Target, nucleoside diphosphate kinase: MSNQEQTFIAVKPDGVQRGLVGNIISRFENRGFKLVAMKLTQPGQAHLEKHYEDLNTKPFFAGLIKYMNSGPICAMVWEGKDAVKTGRTILGATNPLASAPGTIRGDFALDMGRNVCHGSDSVENAKKEIALWFKPEELNQWNHHSAAWIFE

Starting minibinder, 76 residues: SDPEEELAAMFAVGQQATTPEEKAKVGLSMLEHFEENPNDPAIQRFFDDSRANPGEYRKEIELMQELMRALRKARQ

Here is the predicted structure of the unmutated complex.
């Protein structure tokens, strides 16, 4: 098990507009994950089309890009043990009404179509998403002061 | 892709749709999605929960009805 596994987490335009960025960051830091990269960005049409390319034949694709391009996105990379799976657990279920209390969606979201955030669904997809959204030099290497208290 | 995540994307798009054409496209996507994933546990749970708790799911139910009306009109 790698303590250096990384995941991509994004605060969607609705999460940014609702002022939830700080709350979301706090959830990952409090769990013991290390912030490796972060930016608030309007990525644009072409970038979002690449991010969602697996859906590009779906009739809703253009609308999805319009929605995700409707405002800034806070893109983040988090590092730690089991970051991909645990990151999605922190976010909660896709449907906020089915999300447990204590998860981001269970605490902050109501509507399925306004579910605040995105997290990578696999280590392989996390690597692709990180590479799409961040240049290698934007990923920071630093030592977490509390590592001995977080990891065995 | 995860069927529940695609459904969530369709709701997100449907909430922002403003033209009858946009609404009909999302309505068609939802109809096809449900037909293609009849046994997906998350989709079944969504329908079971919305049937048991229609007040909590009122926005989703009303949006789906609106999208289906737009689809029916587009097919005439």

The binder lays its first helix across the site. On one side are the target's helical residues Phe60, Leu64 and Tyr67; on the other are target loops bearing Thr94, Met112 and Arg114. Binder helix 3 also meets target Met112, and helix 4 reaches target Asn95, Leu97 and Asp111.

All structures and binding effects described here are computed, not measured. Each trial mutates the baseline, meaning the best design so far.

## Trial 1: Glu56 and Ala70

With the starting design as the baseline, lysine in place of Glu56 and aspartate in place of Ala70 greatly lower predicted affinity. In helix 4, Glu56 only grazes target Leu97, and Ala70 has no consistent target contact. The variant cannot be placed reliably, which these sparse contacts do not explain. Neither mutation is kept.

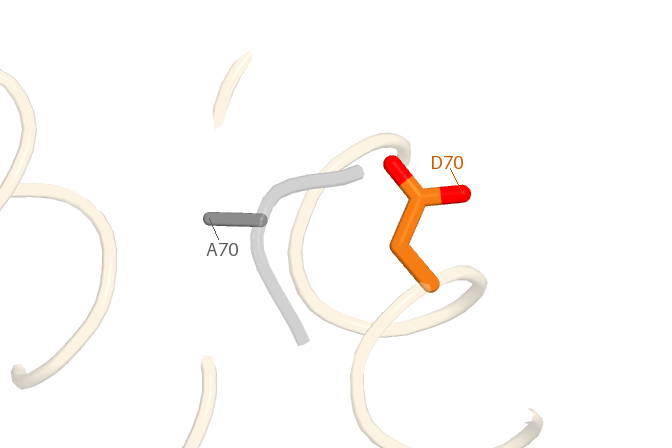
Aspartate (orange) in place of Ala70 (gray), overlaid on the earlier pose, with no target residue (blue in other close-ups) near enough to draw. These views use one predicted model apiece and draw its polar contacts as dashes; the text follows the consensus of the predictions, so the two can differ.

## Trial 2: Val13, Gln16 and Glu56

Aspartate in place of Val13, glutamate in place of Gln16 and alanine in place of Glu56 render the binder less potent in predicted binding. In helix 1, Val13 rests against target Phe60, Gly63 and Leu64; aspartate retains only Phe60, while Glu16 loses target Tyr67. Ala56 meets target Asn95 and Leu97, but the pose shifts and some packing on target Met112 disappears. The acids may suit this largely nonpolar patch poorly, though no mutation is isolated. The baseline stands.

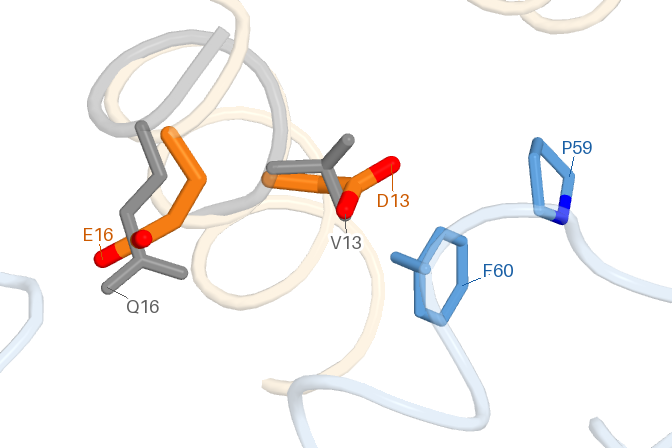
Aspartate in place of Val13 and glutamate in place of Gln16 near target Pro59 and Phe60, with the old binder overlaid on the new pose.

## Trial 3: Gln16 and Lys59

Here phenylalanine in place of Gln16 and arginine in place of Lys59 raise predicted binding greatly. Gln16 lies against target Tyr67, whereas the ring spans target Lys66, Tyr67 and Ser70. In helix 4, Arg59 gives up the lysine's salt bridge to target Asp111. Target Phe60 also trades packing with binder Ala9 and Val13 for contact with Ser29. Broader aromatic packing is a plausible contributor, but the mutations are not separated. Both enter the baseline.

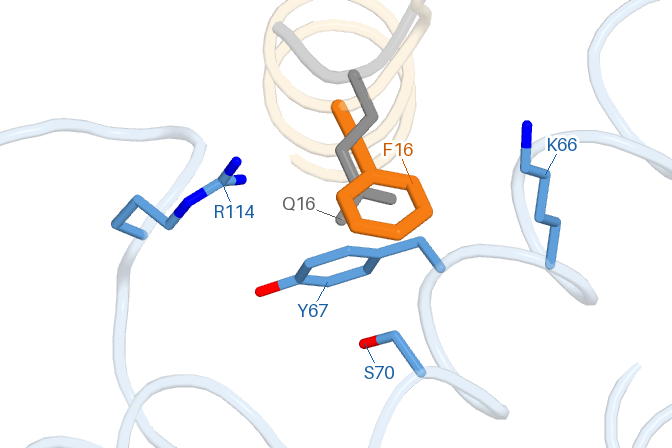
Phenylalanine in place of Gln16, with target Lys66, Tyr67, Ser70 and Arg114.

## Trial 4: Gln15 and Val26

When it comes to alanine in place of Gln15 and lysine in place of Val26, predicted binding gets much worse. Gln15 in helix 1 brushes target Asp111, Gly113 and Arg114, and Val26 in helix 2 brushes target Phe60. No dependable pose emerges. Removing a polar group by the loop or adding charge by the ring could be responsible. Both are dropped.

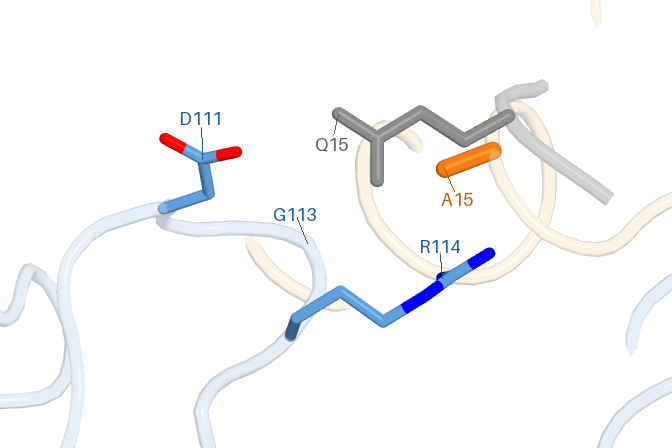
Alanine in place of Gln15, overlaid on the earlier pose, with target Asp111, Gly113 and Arg114.

## Trial 5: Asp2 and Val26

Leucine in place of Asp2 and isoleucine in place of Val26 are predicted to weaken binding sharply. Asp2, in the binder's opening loop, lightly touches target Arg88, so leucine may remove a useful charge attraction. Isoleucine may instead crowd target Phe60. The variant's placement is too uncertain to tell, and the baseline is unchanged.

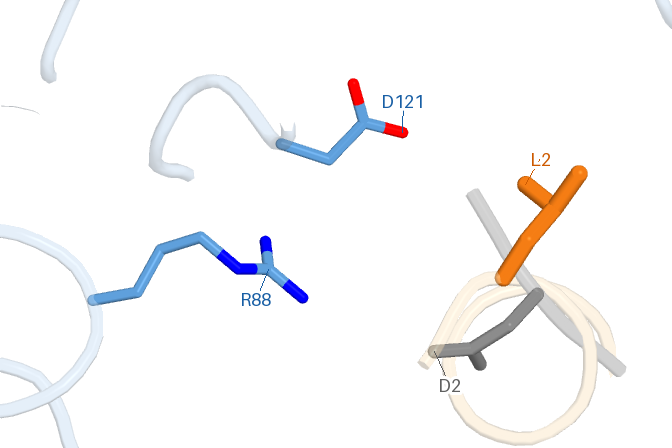
Leucine in place of Asp2, with target Arg88 and Asp121.

## Trial 6: Ser29

Here isoleucine in place of Ser29 is examined. Modelled binding is greatly diminished by it. This helix 2 serine sits against target Phe60 and hydrogen bonds to its backbone. Isoleucine is bulkier and lacks the hydroxyl, which may explain why no convincing complex results. Serine stays.

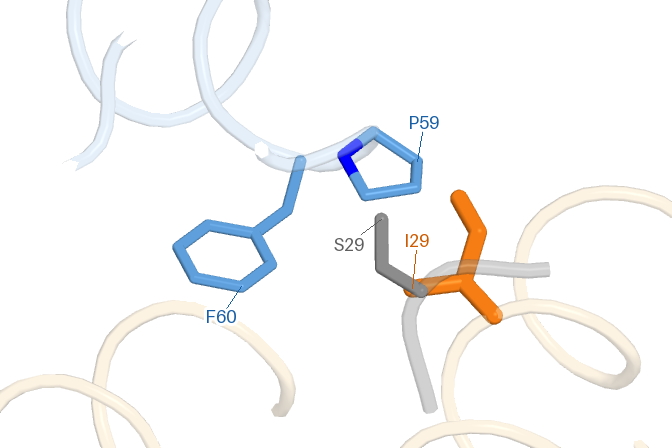
Isoleucine in place of Ser29, with target Pro59 and Phe60.

## Trial 7: Leu7 and Phe11

Against the baseline, alanine in place of Leu7 and isoleucine in place of Phe11 lower predicted affinity steeply. Both original residues, a turn apart on helix 1, press against target Met112. Smaller side chains probably cover the methionine less well, although there is no trustworthy pose to inspect. Neither is retained.

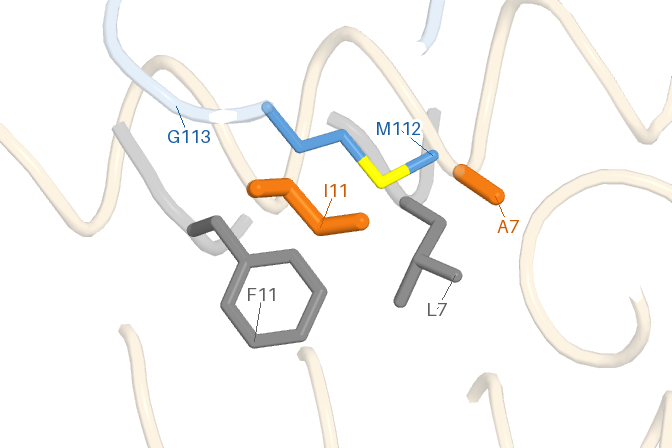
Alanine in place of Leu7 and isoleucine in place of Phe11, overlaid on the earlier pose, with target Met112 and Gly113.

## Trial 8: Glu56

Leucine in place of Glu56 renders the binder far less potent in modelled binding. Leucine packs against target Leu97, which glutamate only skims, and binder Ala9 gains target Phe60 and Leu64. However, binder Glu4 and Phe46 lose their packing on target Met112, as does Tyr57 on target Leu97. Those losses appear to outweigh the gains, and Glu56 remains.

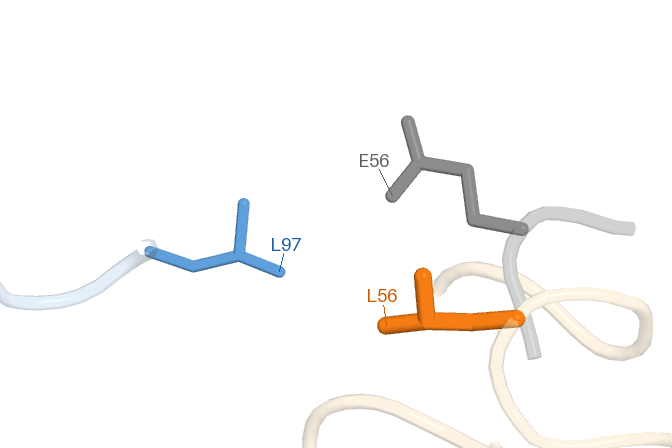
Leucine in place of Glu56 beside target Leu97, with the old binder overlaid on the new pose.

## Trial 9: Leu7

Here arginine in place of Leu7 lowers predicted binding greatly. Leucine offers target Met112 a compact nonpolar surface, which a long, charged side chain probably replaces poorly. The variant has no well-defined binding position and is set aside.

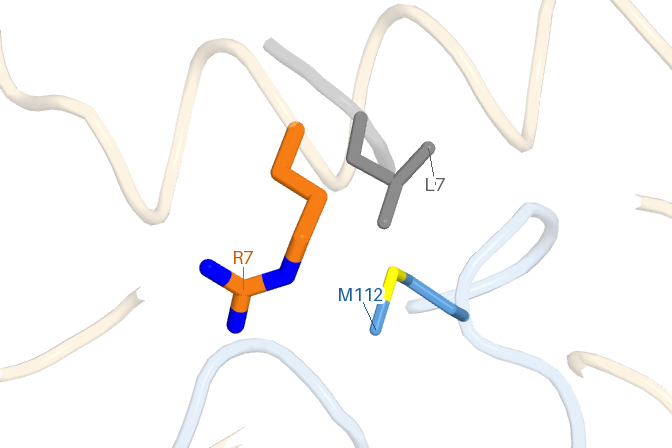
Arginine in place of Leu7, with target Met112.

## Trial 10: Glu56

With aspartate in place of Glu56, predicted binding gets far worse. The mutation preserves the charge and shortens the side chain by one carbon, yet the pose becomes uncertain. Glutamate's faint contact with target Leu97 does not account for so large an effect. The baseline holds.

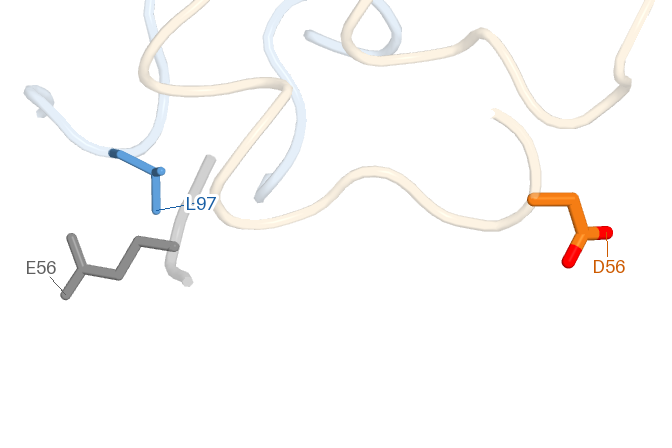
Aspartate in place of Glu56, overlaid on the earlier pose, with target Leu97.

## Trial 11: Ala12

Histidine in place of Ala12 is predicted to weaken binding severely. This helix 1 alanine nestles against target Tyr67 and Gly113, with a backbone hydrogen bond to target Arg114. Such a close approach likely leaves no room for a ring. The variant lacks a reliable pose, and alanine is kept.

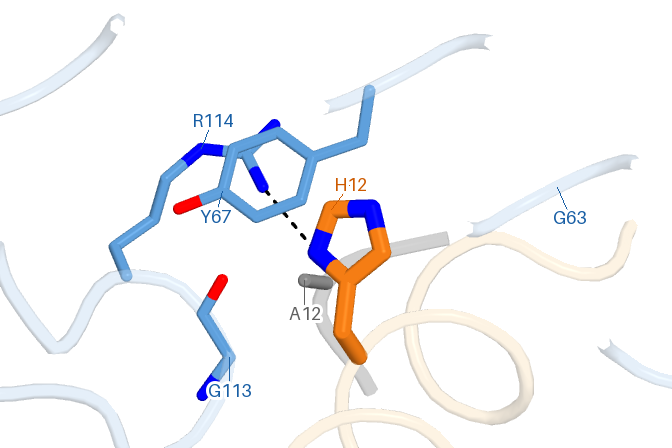
Histidine in place of Ala12, with target Gly63, Tyr67, Gly113 and Arg114.

## Trial 12: Glu4, Phe16 and Ser29

This trial examines tyrosine in place of Glu4, aspartate in place of Phe16 and isoleucine in place of Ser29. Predicted binding is greatly diminished. In the baseline, Glu4 on helix 1 meets target Thr94 and Met112, Phe16 covers the patch around target Tyr67, and Ser29 meets target Phe60. No credible pose remains, but Ile29 does that alone, so little can be inferred about the other two. All are discarded.

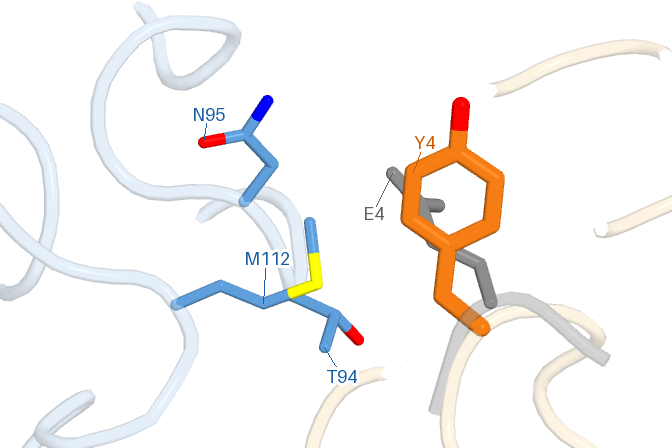
Tyrosine in place of Glu4, with target Thr94, Asn95 and Met112.

## Trial 13: Met10, Asn39 and Gln76

Relative to the baseline, leucine in place of Met10, glutamate in place of Asn39 and arginine in place of Gln76 lower computed affinity sharply. Position 10 in helix 1 still meets target Phe60, and loop positions 39 and 76 lack stable target contacts before and after. Binder Arg59 gains packing on target Asp111, but Ser29 loses its hydrogen bond and packing with target Phe60. That loss may matter, whichever mutation causes it. None is kept.

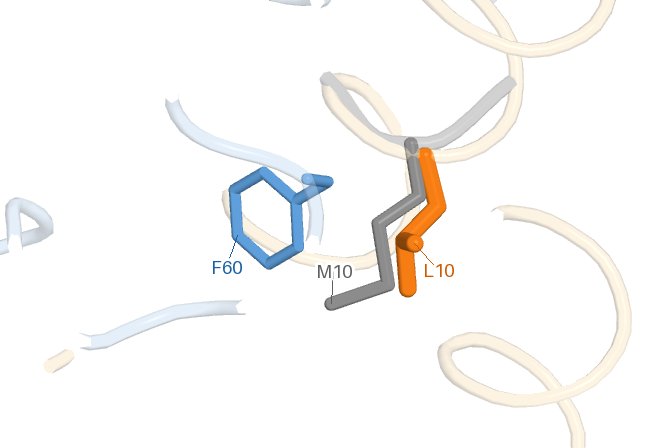
Leucine in place of Met10, with target Phe60.

## Trial 14: Phe46

Methionine in place of Phe46 is expected to render the binder much less potent at binding. Phe46 reaches from helix 3 to target Met112, and a flexible chain may not reproduce its broad, rigid face. The complex cannot be modelled with confidence, and phenylalanine stays.

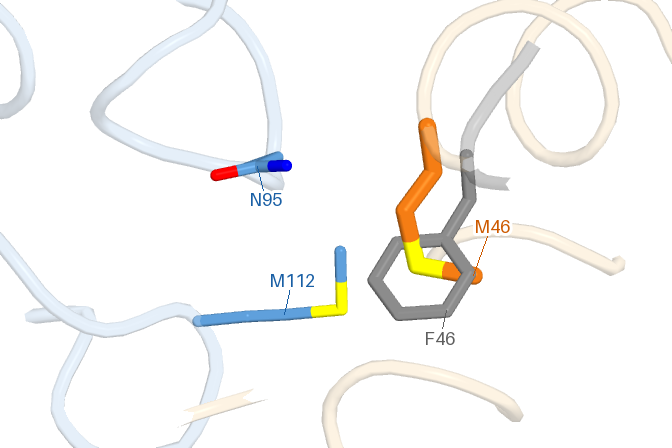
Methionine in place of Phe46, with target Asn95 and Met112.

## Trial 15: Ser1, Phe16 and Glu56

Here asparagine in place of Ser1 and histidine in place of both Phe16 and Glu56 lower predicted binding greatly. Terminal Ser1 has no lasting target contact, Phe16 lies across target Lys66, Tyr67 and Ser70, and Glu56 grazes target Leu97. A smaller, more polar ring at 16 may pack less well, but position 56 is also sensitive and the new pose is unresolved. The baseline stands.

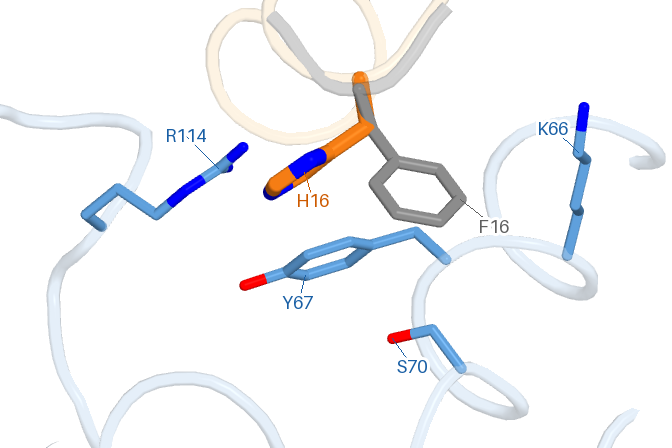
Histidine in place of Phe16, overlaid on the earlier pose, with target Lys66, Tyr67, Ser70 and Arg114.

## Trial 16: Phe47, Glu56 and Arg75

When it comes to leucine in place of Phe47, phenylalanine in place of Glu56 and leucine in place of Arg75, predicted binding gets better. Where glutamate just reaches target Leu97, Phe56 rests on both Pro96 and Leu97. Positions 47 in helix 3 and 75 in helix 4 make no regular target contact in either design. Aromatic rings often pack well on proline, though indirect effects of the leucines cannot be excluded. All three join the baseline.

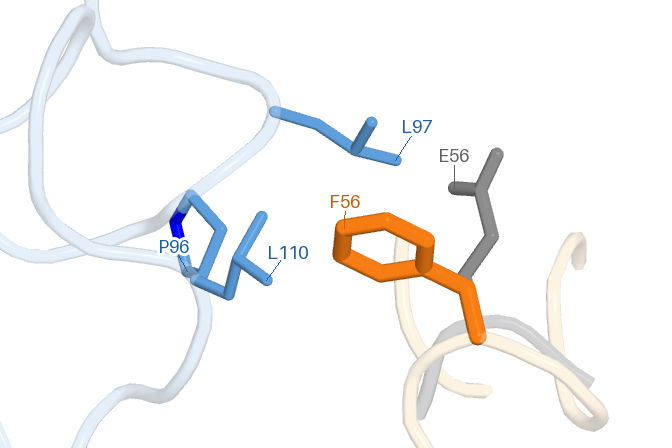
Phenylalanine in place of Glu56, with target Pro96, Leu97 and Leu110.

## Trial 17: Ala9

Leucine in place of Ala9 is predicted to strengthen binding. The helix 1 alanine scarcely reaches target Phe60 and Leu64, whereas leucine packs against target Tyr52 and Leu64, apparently filling spare hydrophobic space. Binder Glu5 also gains a hydrogen bond to target Thr94. The mutation is carried forward.

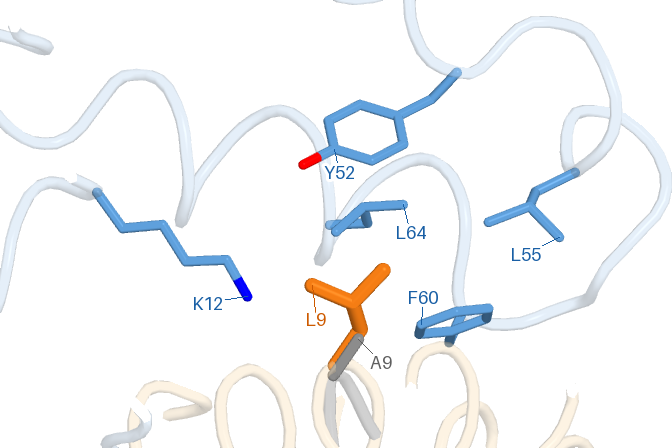
Leucine in place of Ala9, with target Lys12, Tyr52, Leu55, Phe60 and Leu64.

## Trial 18: Leu9 and Phe56

Here alanine in place of Leu9 and lysine in place of Phe56 are examined. Predicted binding is diminished by them. Ala9 returns to glancing contact with target Phe60 and Leu64, and Lys56 keeps target Leu97 but loses Pro96. Binder Glu5 exchanges target Thr94, Arg105 and Asn115 as polar partners for Arg88, close to the like-charged Asp121. Reduced packing at either mutated position could contribute. Neither mutation is kept.

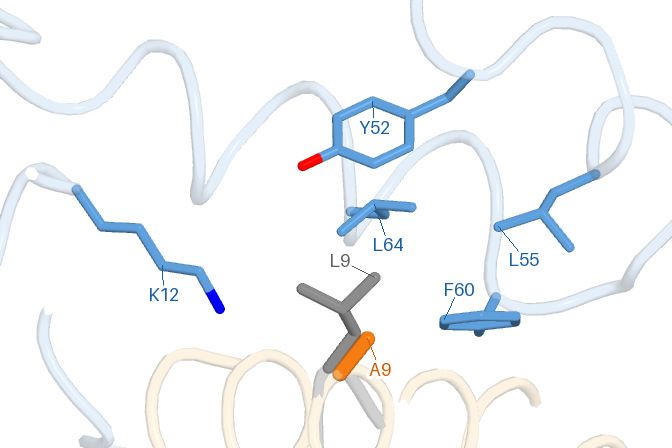
Alanine in place of Leu9, with target Lys12, Tyr52, Leu55, Phe60 and Leu64.

## What the predictions favor

The best design overall comes from trial 17: SDPEEELALMFAVGQFATTPEEKAKVGLSMLEHFEENPNDPAIQRFLDDSRANPGFYRREIELMQELMRALRKALQ

It differs from the start by Leu9, Phe16, Leu47, Phe56, Arg59 and Leu75. Its predicted binding is far better, and its interface is modelled with confidence.

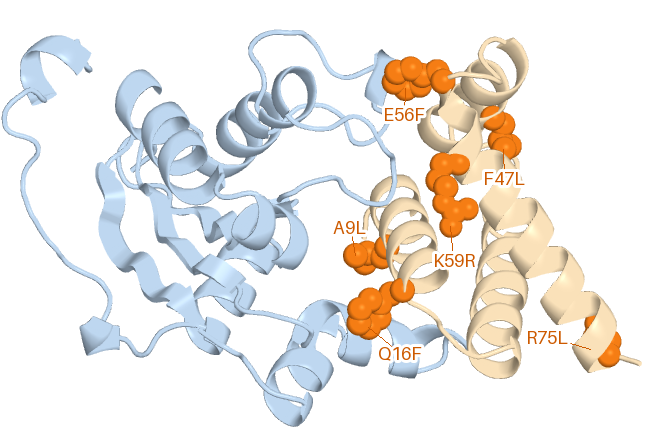
The whole final complex, with the target pale blue, the binder pale orange and side chains that differ from the start as orange spheres.

The predictions favor a nonpolar face on binder helix 1, sized to each part of the site. It has leucine at 9 for target Tyr52 and Leu64, a small alanine at 12 for Tyr67 and Gly113, and phenylalanine at 16 for Lys66, Tyr67 and Ser70. Binder Met10 and Val13 cover target Phe60, while binder Leu7, Phe11 and Phe46 form a hydrophobic cluster around target Met112. Helix 2 favors a small, hydrogen-bonding serine at 29, and helix 4 an aromatic ring at 56 against target Pro96 and Leu97. Single mutations support the choices at 7, 9, 12, 29 and 46; the others rest on combined changes.

The predictions disfavor arginine at 7, bulk at 12 or 29, a flexible replacement for the ring at 46 and, less certainly, acids at 13 and 16. Hydrophobicity alone is not enough: leucine at 56 adds a local contact while others are lost, so any gain in packing needs weighing against the whole interface.